# Swapping residues in a nanobody against a BolA family protein

The starting design was a 121-residue nanobody modelled against a BolA family protein from Methylotenera. All structures and binding effects here were computed, and none was measured.

Target sequence: MLSAQQLETYITQNLACDYIKVLGDDGTHFEAVIVSPEFVGKTMIKQHQLVYAALGDRMRAEIHALSMRTLTPEAWLKLQGGN

Starting nanobody: QVQLQESGGGLVQAGGSLRLSCAASRSLSFVALDNWYRQPPGMQRELVATIYLNGSTTYADSVKGRFTISRDRARNTVYLQMNSLKPEDTGVYYCNALQLGLGTAPDEEYWGQGTQVTVSS

A model of the two together, with the target as the first chain:
Amino acid sequence: MLSAQQLETYITQNLACDYIKVLGDDGTHFEAVIVSPEFVGKTMIKQHQLVYAALGDRMRAEIHALSMRTLTPEAWLKLQGGN
Amino acid sequence: QVQLQESGGGLVQAGGSLRLSCAASRSLSFVALDNWYRQPPGMQRELVATIYLNGSTTYADSVKGRFTISRDRARNTVYLQMNSLKPEDTGVYYCNALQLGLGTAPDEEYWGQGTQVTVSS
């Protein structure tokens, strides 16, 4: 059974992240906020595809649902009261 | 549906203090910011204080140094400590939260019903 911390580890190993937080107490349904400079200039769909690529085929077989908010570092800074 | 509920309002003499509480009916994940607003009698609602996800705070000039916003994540509660109250602080105080949307879901804004604060001279 997957943990939220395992997902954070796998994603950060394969995708540069300025911030990541994954929640998922049941081990199969997860929510995440992920901030990455690799998301700049990409649509939401492309950004989500990068996260799934970072997780790889093994992890995708074990996840029933991953709902995520993907943000560029600039968008993230604006949410934190910056610039 | 998430419900925000304010409490702690009431009648207080000028110079006094009150602590407002805003409790969420369940834990909210990924709240970008929490606000307190107030609506003075016969006036439009105005922003009083904000606390952001990273813990930083901002205040309206009229309350700086007198009011403090804080958050207790374990209790799903946001507070407004109001010191050195003035009659001009009279109004209905509302809490407000902006939750980040996930996937295709939009960001969600939640409001409380309000609590009356009356400061007499």

Numbering is sequential along each chain, not by an antibody scheme. The nanobody's CDR1 lay on the target's strands, CDR2 met the helix bearing target W76 and Q80, and CDR3 ran along target S67 to R69. Each mutant was compared with the template, the best design so far, and swap positions refer to the nanobody.

## 1. L to W at position 100

In CDR3, L100 rested against target L79. Tryptophan was predicted to be strongly deleterious. No reliable pose emerged, perhaps because the bulky indole could not fit where leucine had.

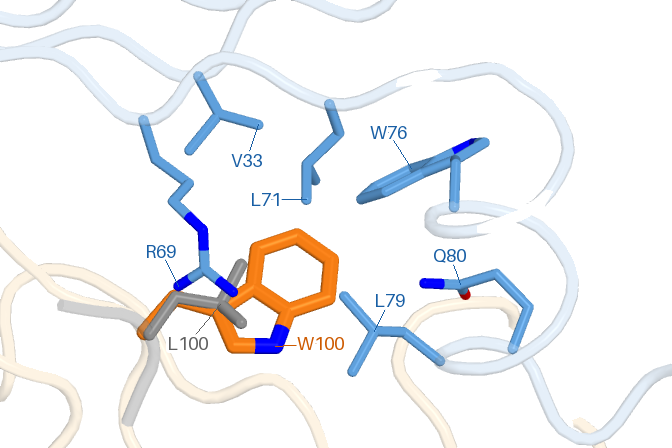
L to W at position 100, overlaid on the earlier pose near target V33, R69 and L79, with the old side chain gray, the new orange and target residues blue. These views use one predicted model apiece and draw its polar contacts as dashes; a bond that most other predictions lack is treated as absent in the text.

## 2. D to Y at position 107

D107, also in CDR3, formed a salt bridge with target R69. The swap was predicted to be highly deleterious, leaving the binding mode uncertain. Losing the negative charge opposite that arginine was the likely cause.

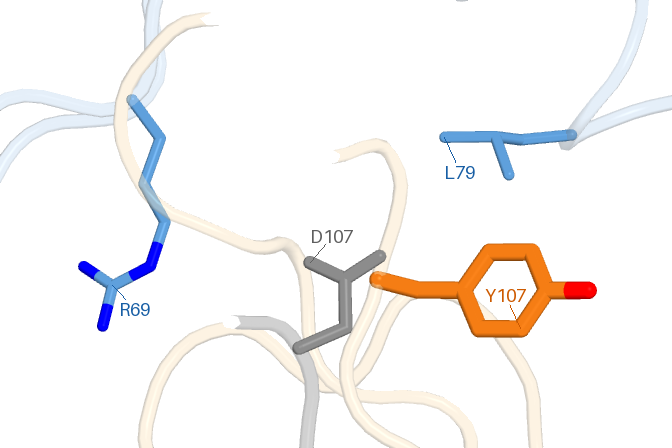
D to Y at position 107, with target R69 and L79.

## 3. L to R at position 33

L33 in CDR1 had no stable contact with the target. Arginine was predicted to be beneficial, and this mutant became the template. R33 only grazed target K78 and L79, too little to explain the gain.

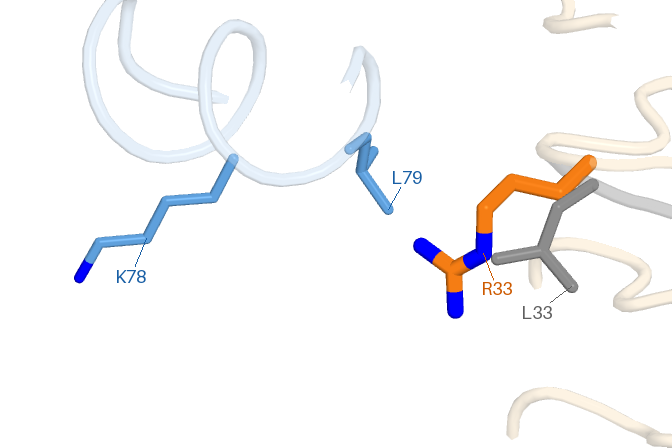
L to R at position 33, with target K78 and L79.

## 4. Q to E at position 99 and G to D at position 103

Within CDR3, Q99 made no lasting target contact, while G103 paired backbone to backbone with target M68. Together the swaps were predicted to be beneficial, and both entered the template.

D103 kept that pairing, packed against target S67, and added hydrogen bonds to S67 and the M68 backbone. E99 stayed clear of the target, and nanobody Y52 lost contact with target L79. Aspartate's short, hydrogen-accepting side chain plausibly suited this strand, but neither swap was tested alone.

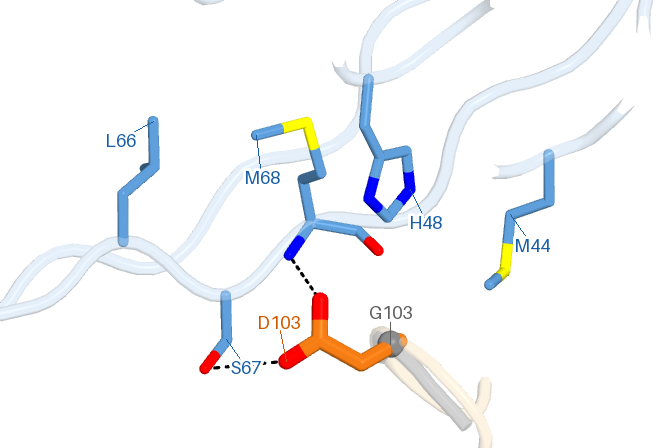
G to D at position 103, with target S67 and M68.

## 5. Y to Q at position 52 and D to Y at position 107

Y52 in CDR2 lay against target Q80 and G81, and D107 paired with target R69. This combination was predicted to be severely deleterious and gave no dependable pose. Tyrosine at 107 had already done the same alone, so the effect of Q52 remained unknown.

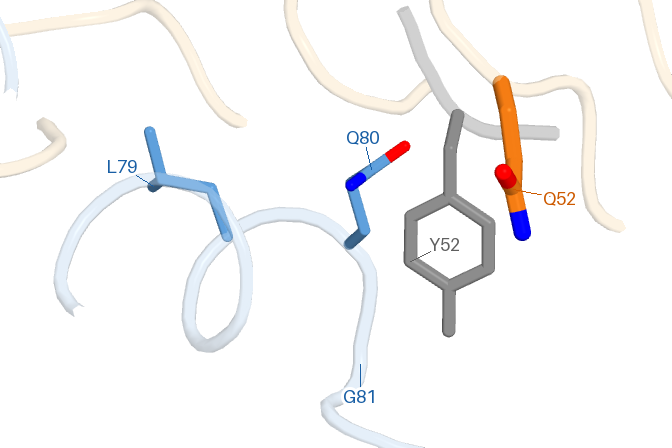
Y to Q at position 52, with target L79, Q80 and G81.

## 6. F to L at position 30

F30 in CDR1 covered target K21, L23, E31, A32 and V33. Though conservative, the swap was predicted to be strongly deleterious. Leucine lost K21 but kept the rest. Nanobody L100 shifted from target L79 to V33, and new CDR2 contacts with target Y19 and Q80 did not compensate. A broad, flat ring probably covered these strands better.

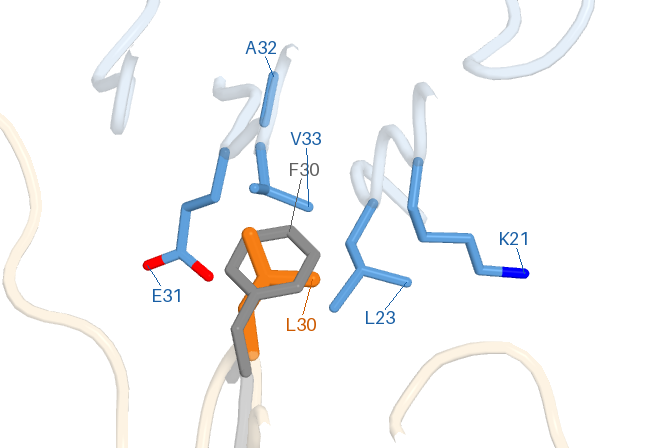
F to L at position 30, with target K21, L23, E31 and V33.

## 7. N to L at position 54 and L to G at position 102

N54 in CDR2 brushed target Y19, W76 and Q80, while L102 in CDR3 packed against target E31, S67, M68 and R69. The pair was predicted to be highly deleterious, with no trustworthy pose. Glycine may have left a cavity, although L54 could also have contributed.

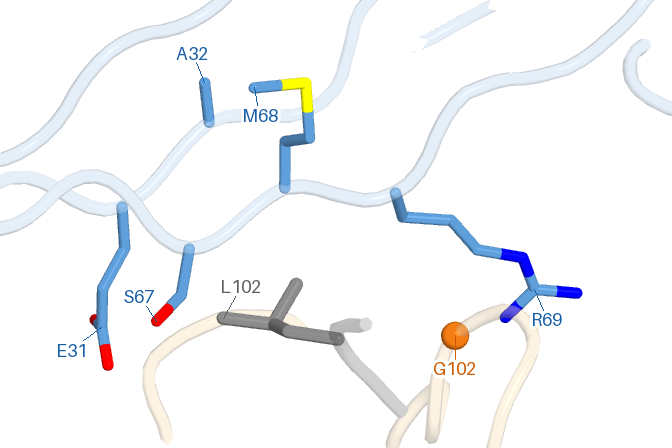
L to G at position 102, overlaid on the earlier pose near target E31, S67, M68 and R69.

## 8. G to Y at position 101

G101 in CDR3 hydrogen-bonded to target R69 through its backbone. Tyrosine here was predicted to be severely deleterious, and the complex could not be placed reliably. The loop may have needed glycine's small size or backbone freedom.

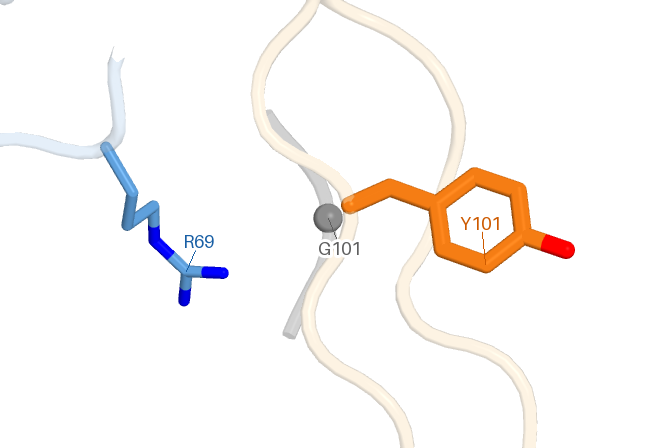
G to Y at position 101, with target R69.

## 9. S to R at position 29 and D to V at position 103

S29 in CDR1 hydrogen-bonded to target E31, and D103 to target S67 and M68. These swaps were predicted to be strongly deleterious.

R29 gained a salt bridge with target E31 and packed on L23, while nanobody Y52 added contacts with target L79 and Q80. V103 kept its packing and backbone pairing but lost aspartate's additional hydrogen bonds. That loss may have mattered, though the swaps were not separated.

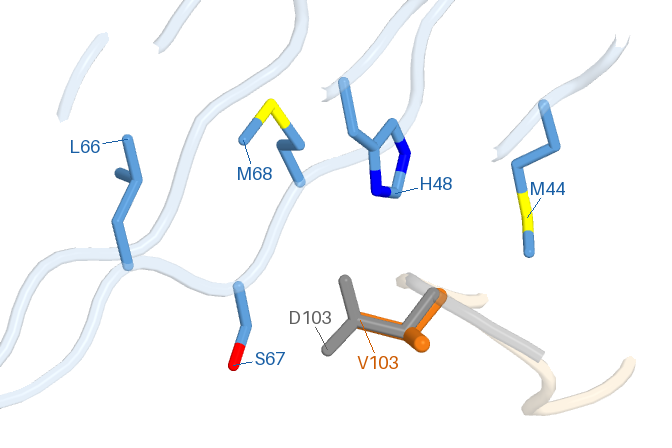
D to V at position 103, with target S67 and M68.

## 10. N to P at position 54

N54 made only glancing contact with target Y19, W76 and Q80. Proline was predicted to be beneficial and was carried into the template. P54 packed against those same residues, and nanobody L100 gained contact with target V33. Proline's compact ring probably suited the aromatic patch and may have stiffened CDR2.

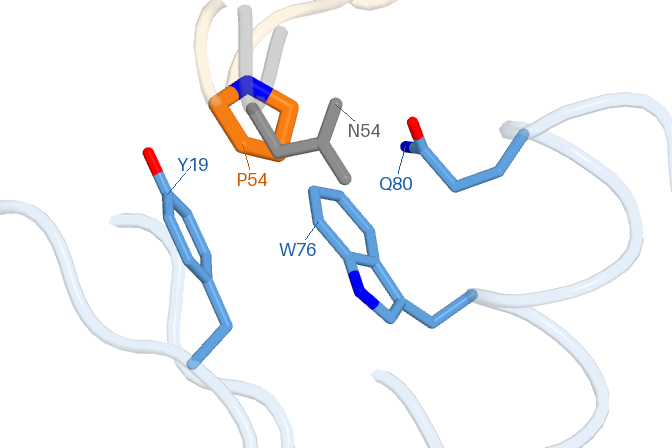
N to P at position 54, with target Y19, W76 and Q80.

## 11. L to S at position 102

L102 nestled among target E31, S67, M68 and R69. Serine was predicted to be highly deleterious. It merely skimmed S67 and M68, while nanobody D103 lost target S67 and nanobody P54 lost target Q80. A small polar group apparently could not replace leucine's packing, which may also have supported its neighbours.

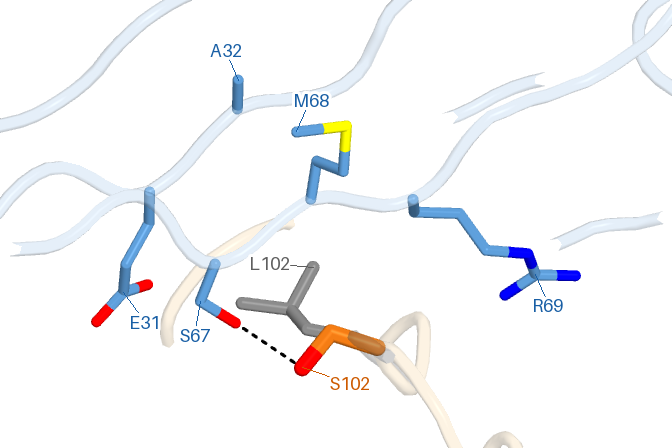
L to S at position 102, with target E31, S67, M68 and R69.

## 12. L to H at position 102

The template still had L102 spanning target E31 and S67 to R69. Histidine was predicted to be strongly deleterious. It packed on S67 and M68 but missed E31 and R69, and nanobody P54 again lost target Q80. Size alone seemed insufficient, suggesting that leucine's branched, nonpolar shape mattered.

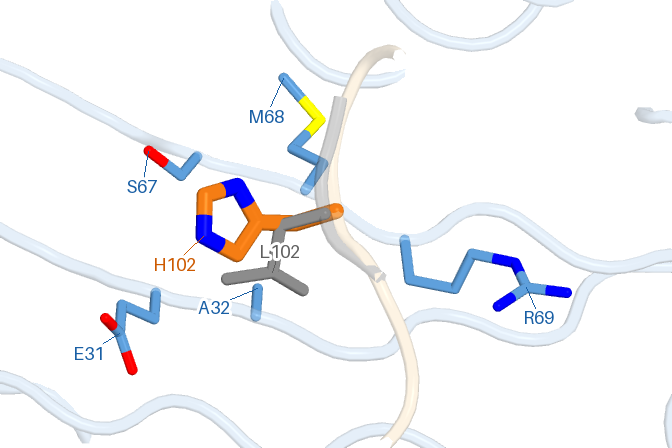
L to H at position 102, with target E31, S67, M68 and R69.

## 13. S to K at position 29 and P to F at position 54

S29 hydrogen-bonded to target E31, and P54 sat against target Y19, W76 and Q80. This mutant was predicted to be deleterious.

K29 formed a salt bridge with target E31 and touched L23, while F54 kept Y19 and W76 but lost Q80. Nanobody L53 lost target Y19, L100 traded target L79 for R69, and R33 reached target G82. The larger ring may have displaced the loops, but lysine could not be ruled out.

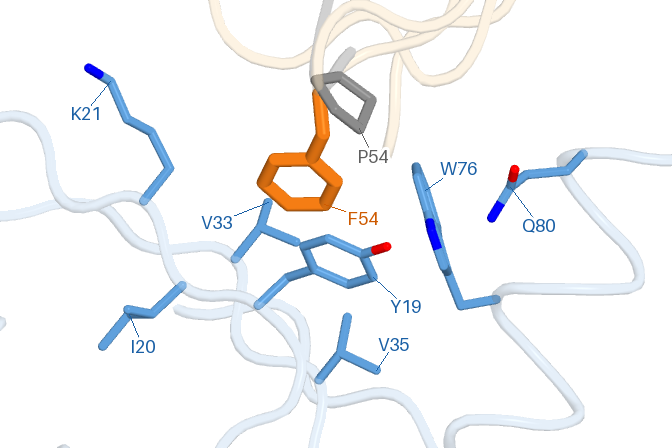
P to F at position 54, with target Y19, W76 and Q80.

## 14. T to I at position 104

T104 in CDR3 lightly touched target M44. The swap was predicted to be neutral, so threonine stayed. Isoleucine made equally slight contact, which likely left its hydrophobicity unused.

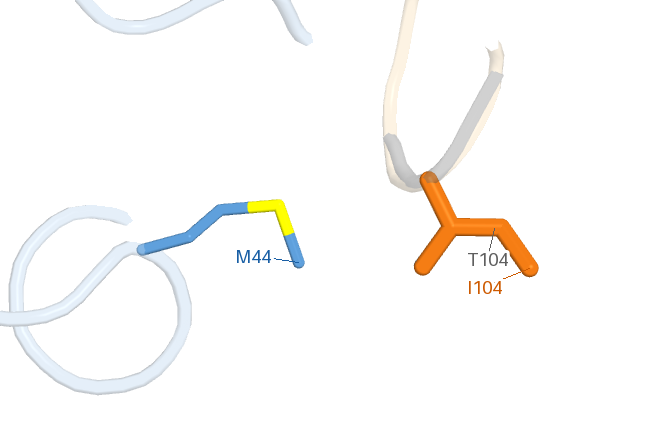
T to I at position 104, with target M44.

## 15. P to W at position 54 and L to N at position 102

P54 contacted target Y19, W76 and Q80, while L102 met target E31 and S67 to R69. The two swaps were predicted to be severely deleterious, and no credible pose resulted. Losing leucine could have sufficed, given the serine and histidine mutants, so tryptophan's role was unresolved.

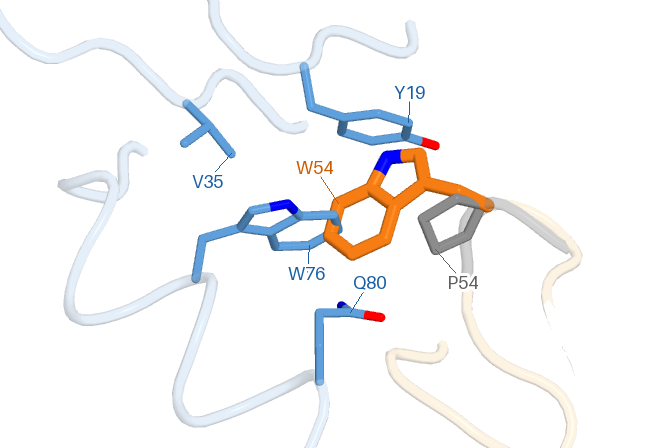
P to W at position 54, overlaid on the earlier pose near target Y19, W76 and Q80.

## 16. L to Y at position 98

L98 in CDR3 grazed target L79. Tyrosine was predicted to be neutral and was not kept. It too only brushed L79, suggesting a tolerant position at the interface's rim.

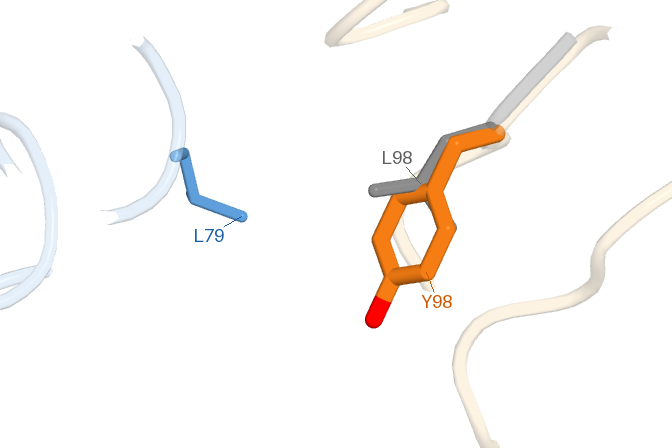
L to Y at position 98, with target L79.

## The final design and what the target favors

Mutant 10 was the best overall, carrying R33, P54, E99 and D103. It had a confidently modelled interface and was predicted to be far better than the start.

Final nanobody: QVQLQESGGGLVQAGGSLRLSCAASRSLSFVARDNWYRQPPGMQRELVATIYLPGSTTYADSVKGRFTISRDRARNTVYLQMNSLKPEDTGVYYCNALELGLDTAPDEEYWGQGTQVTVSS

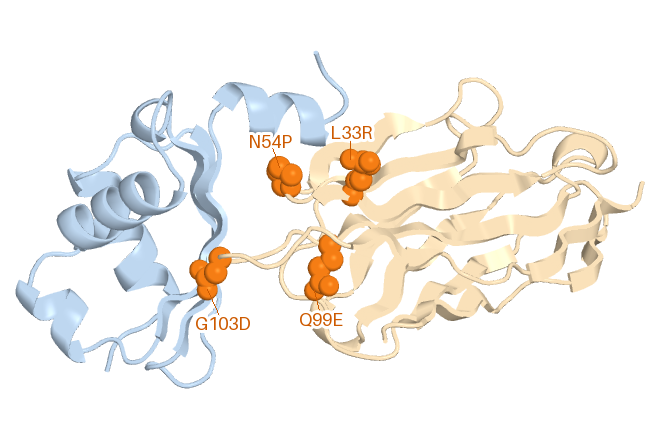
The final complex, with the target pale blue, the nanobody pale orange and side chains differing from the start as orange spheres.

The predictions favored nonpolar packing by the nanobody: an aromatic F30 on the target's strands, a compact P54 against target Y19 and W76, L100 between target V33 and L79, and L102 between target E31 and R69. Nanobody Y52 and L53 also packed against the target but were never changed alone.

Along target S67 to R69, they favored glycine at 101, a hydrogen-bonding aspartate at 103 (introduced together with E99) and a negative charge at 107. Arginine was preferred at 33 for unclear reasons, while 98 and 104 tolerated the swaps tried.

The predictions argued against large aromatics at 100 and 101, leucine at 30, polar residues at 102 and tyrosine at 107. A new salt bridge from position 29 to target E31 did not rescue either double mutant that carried it.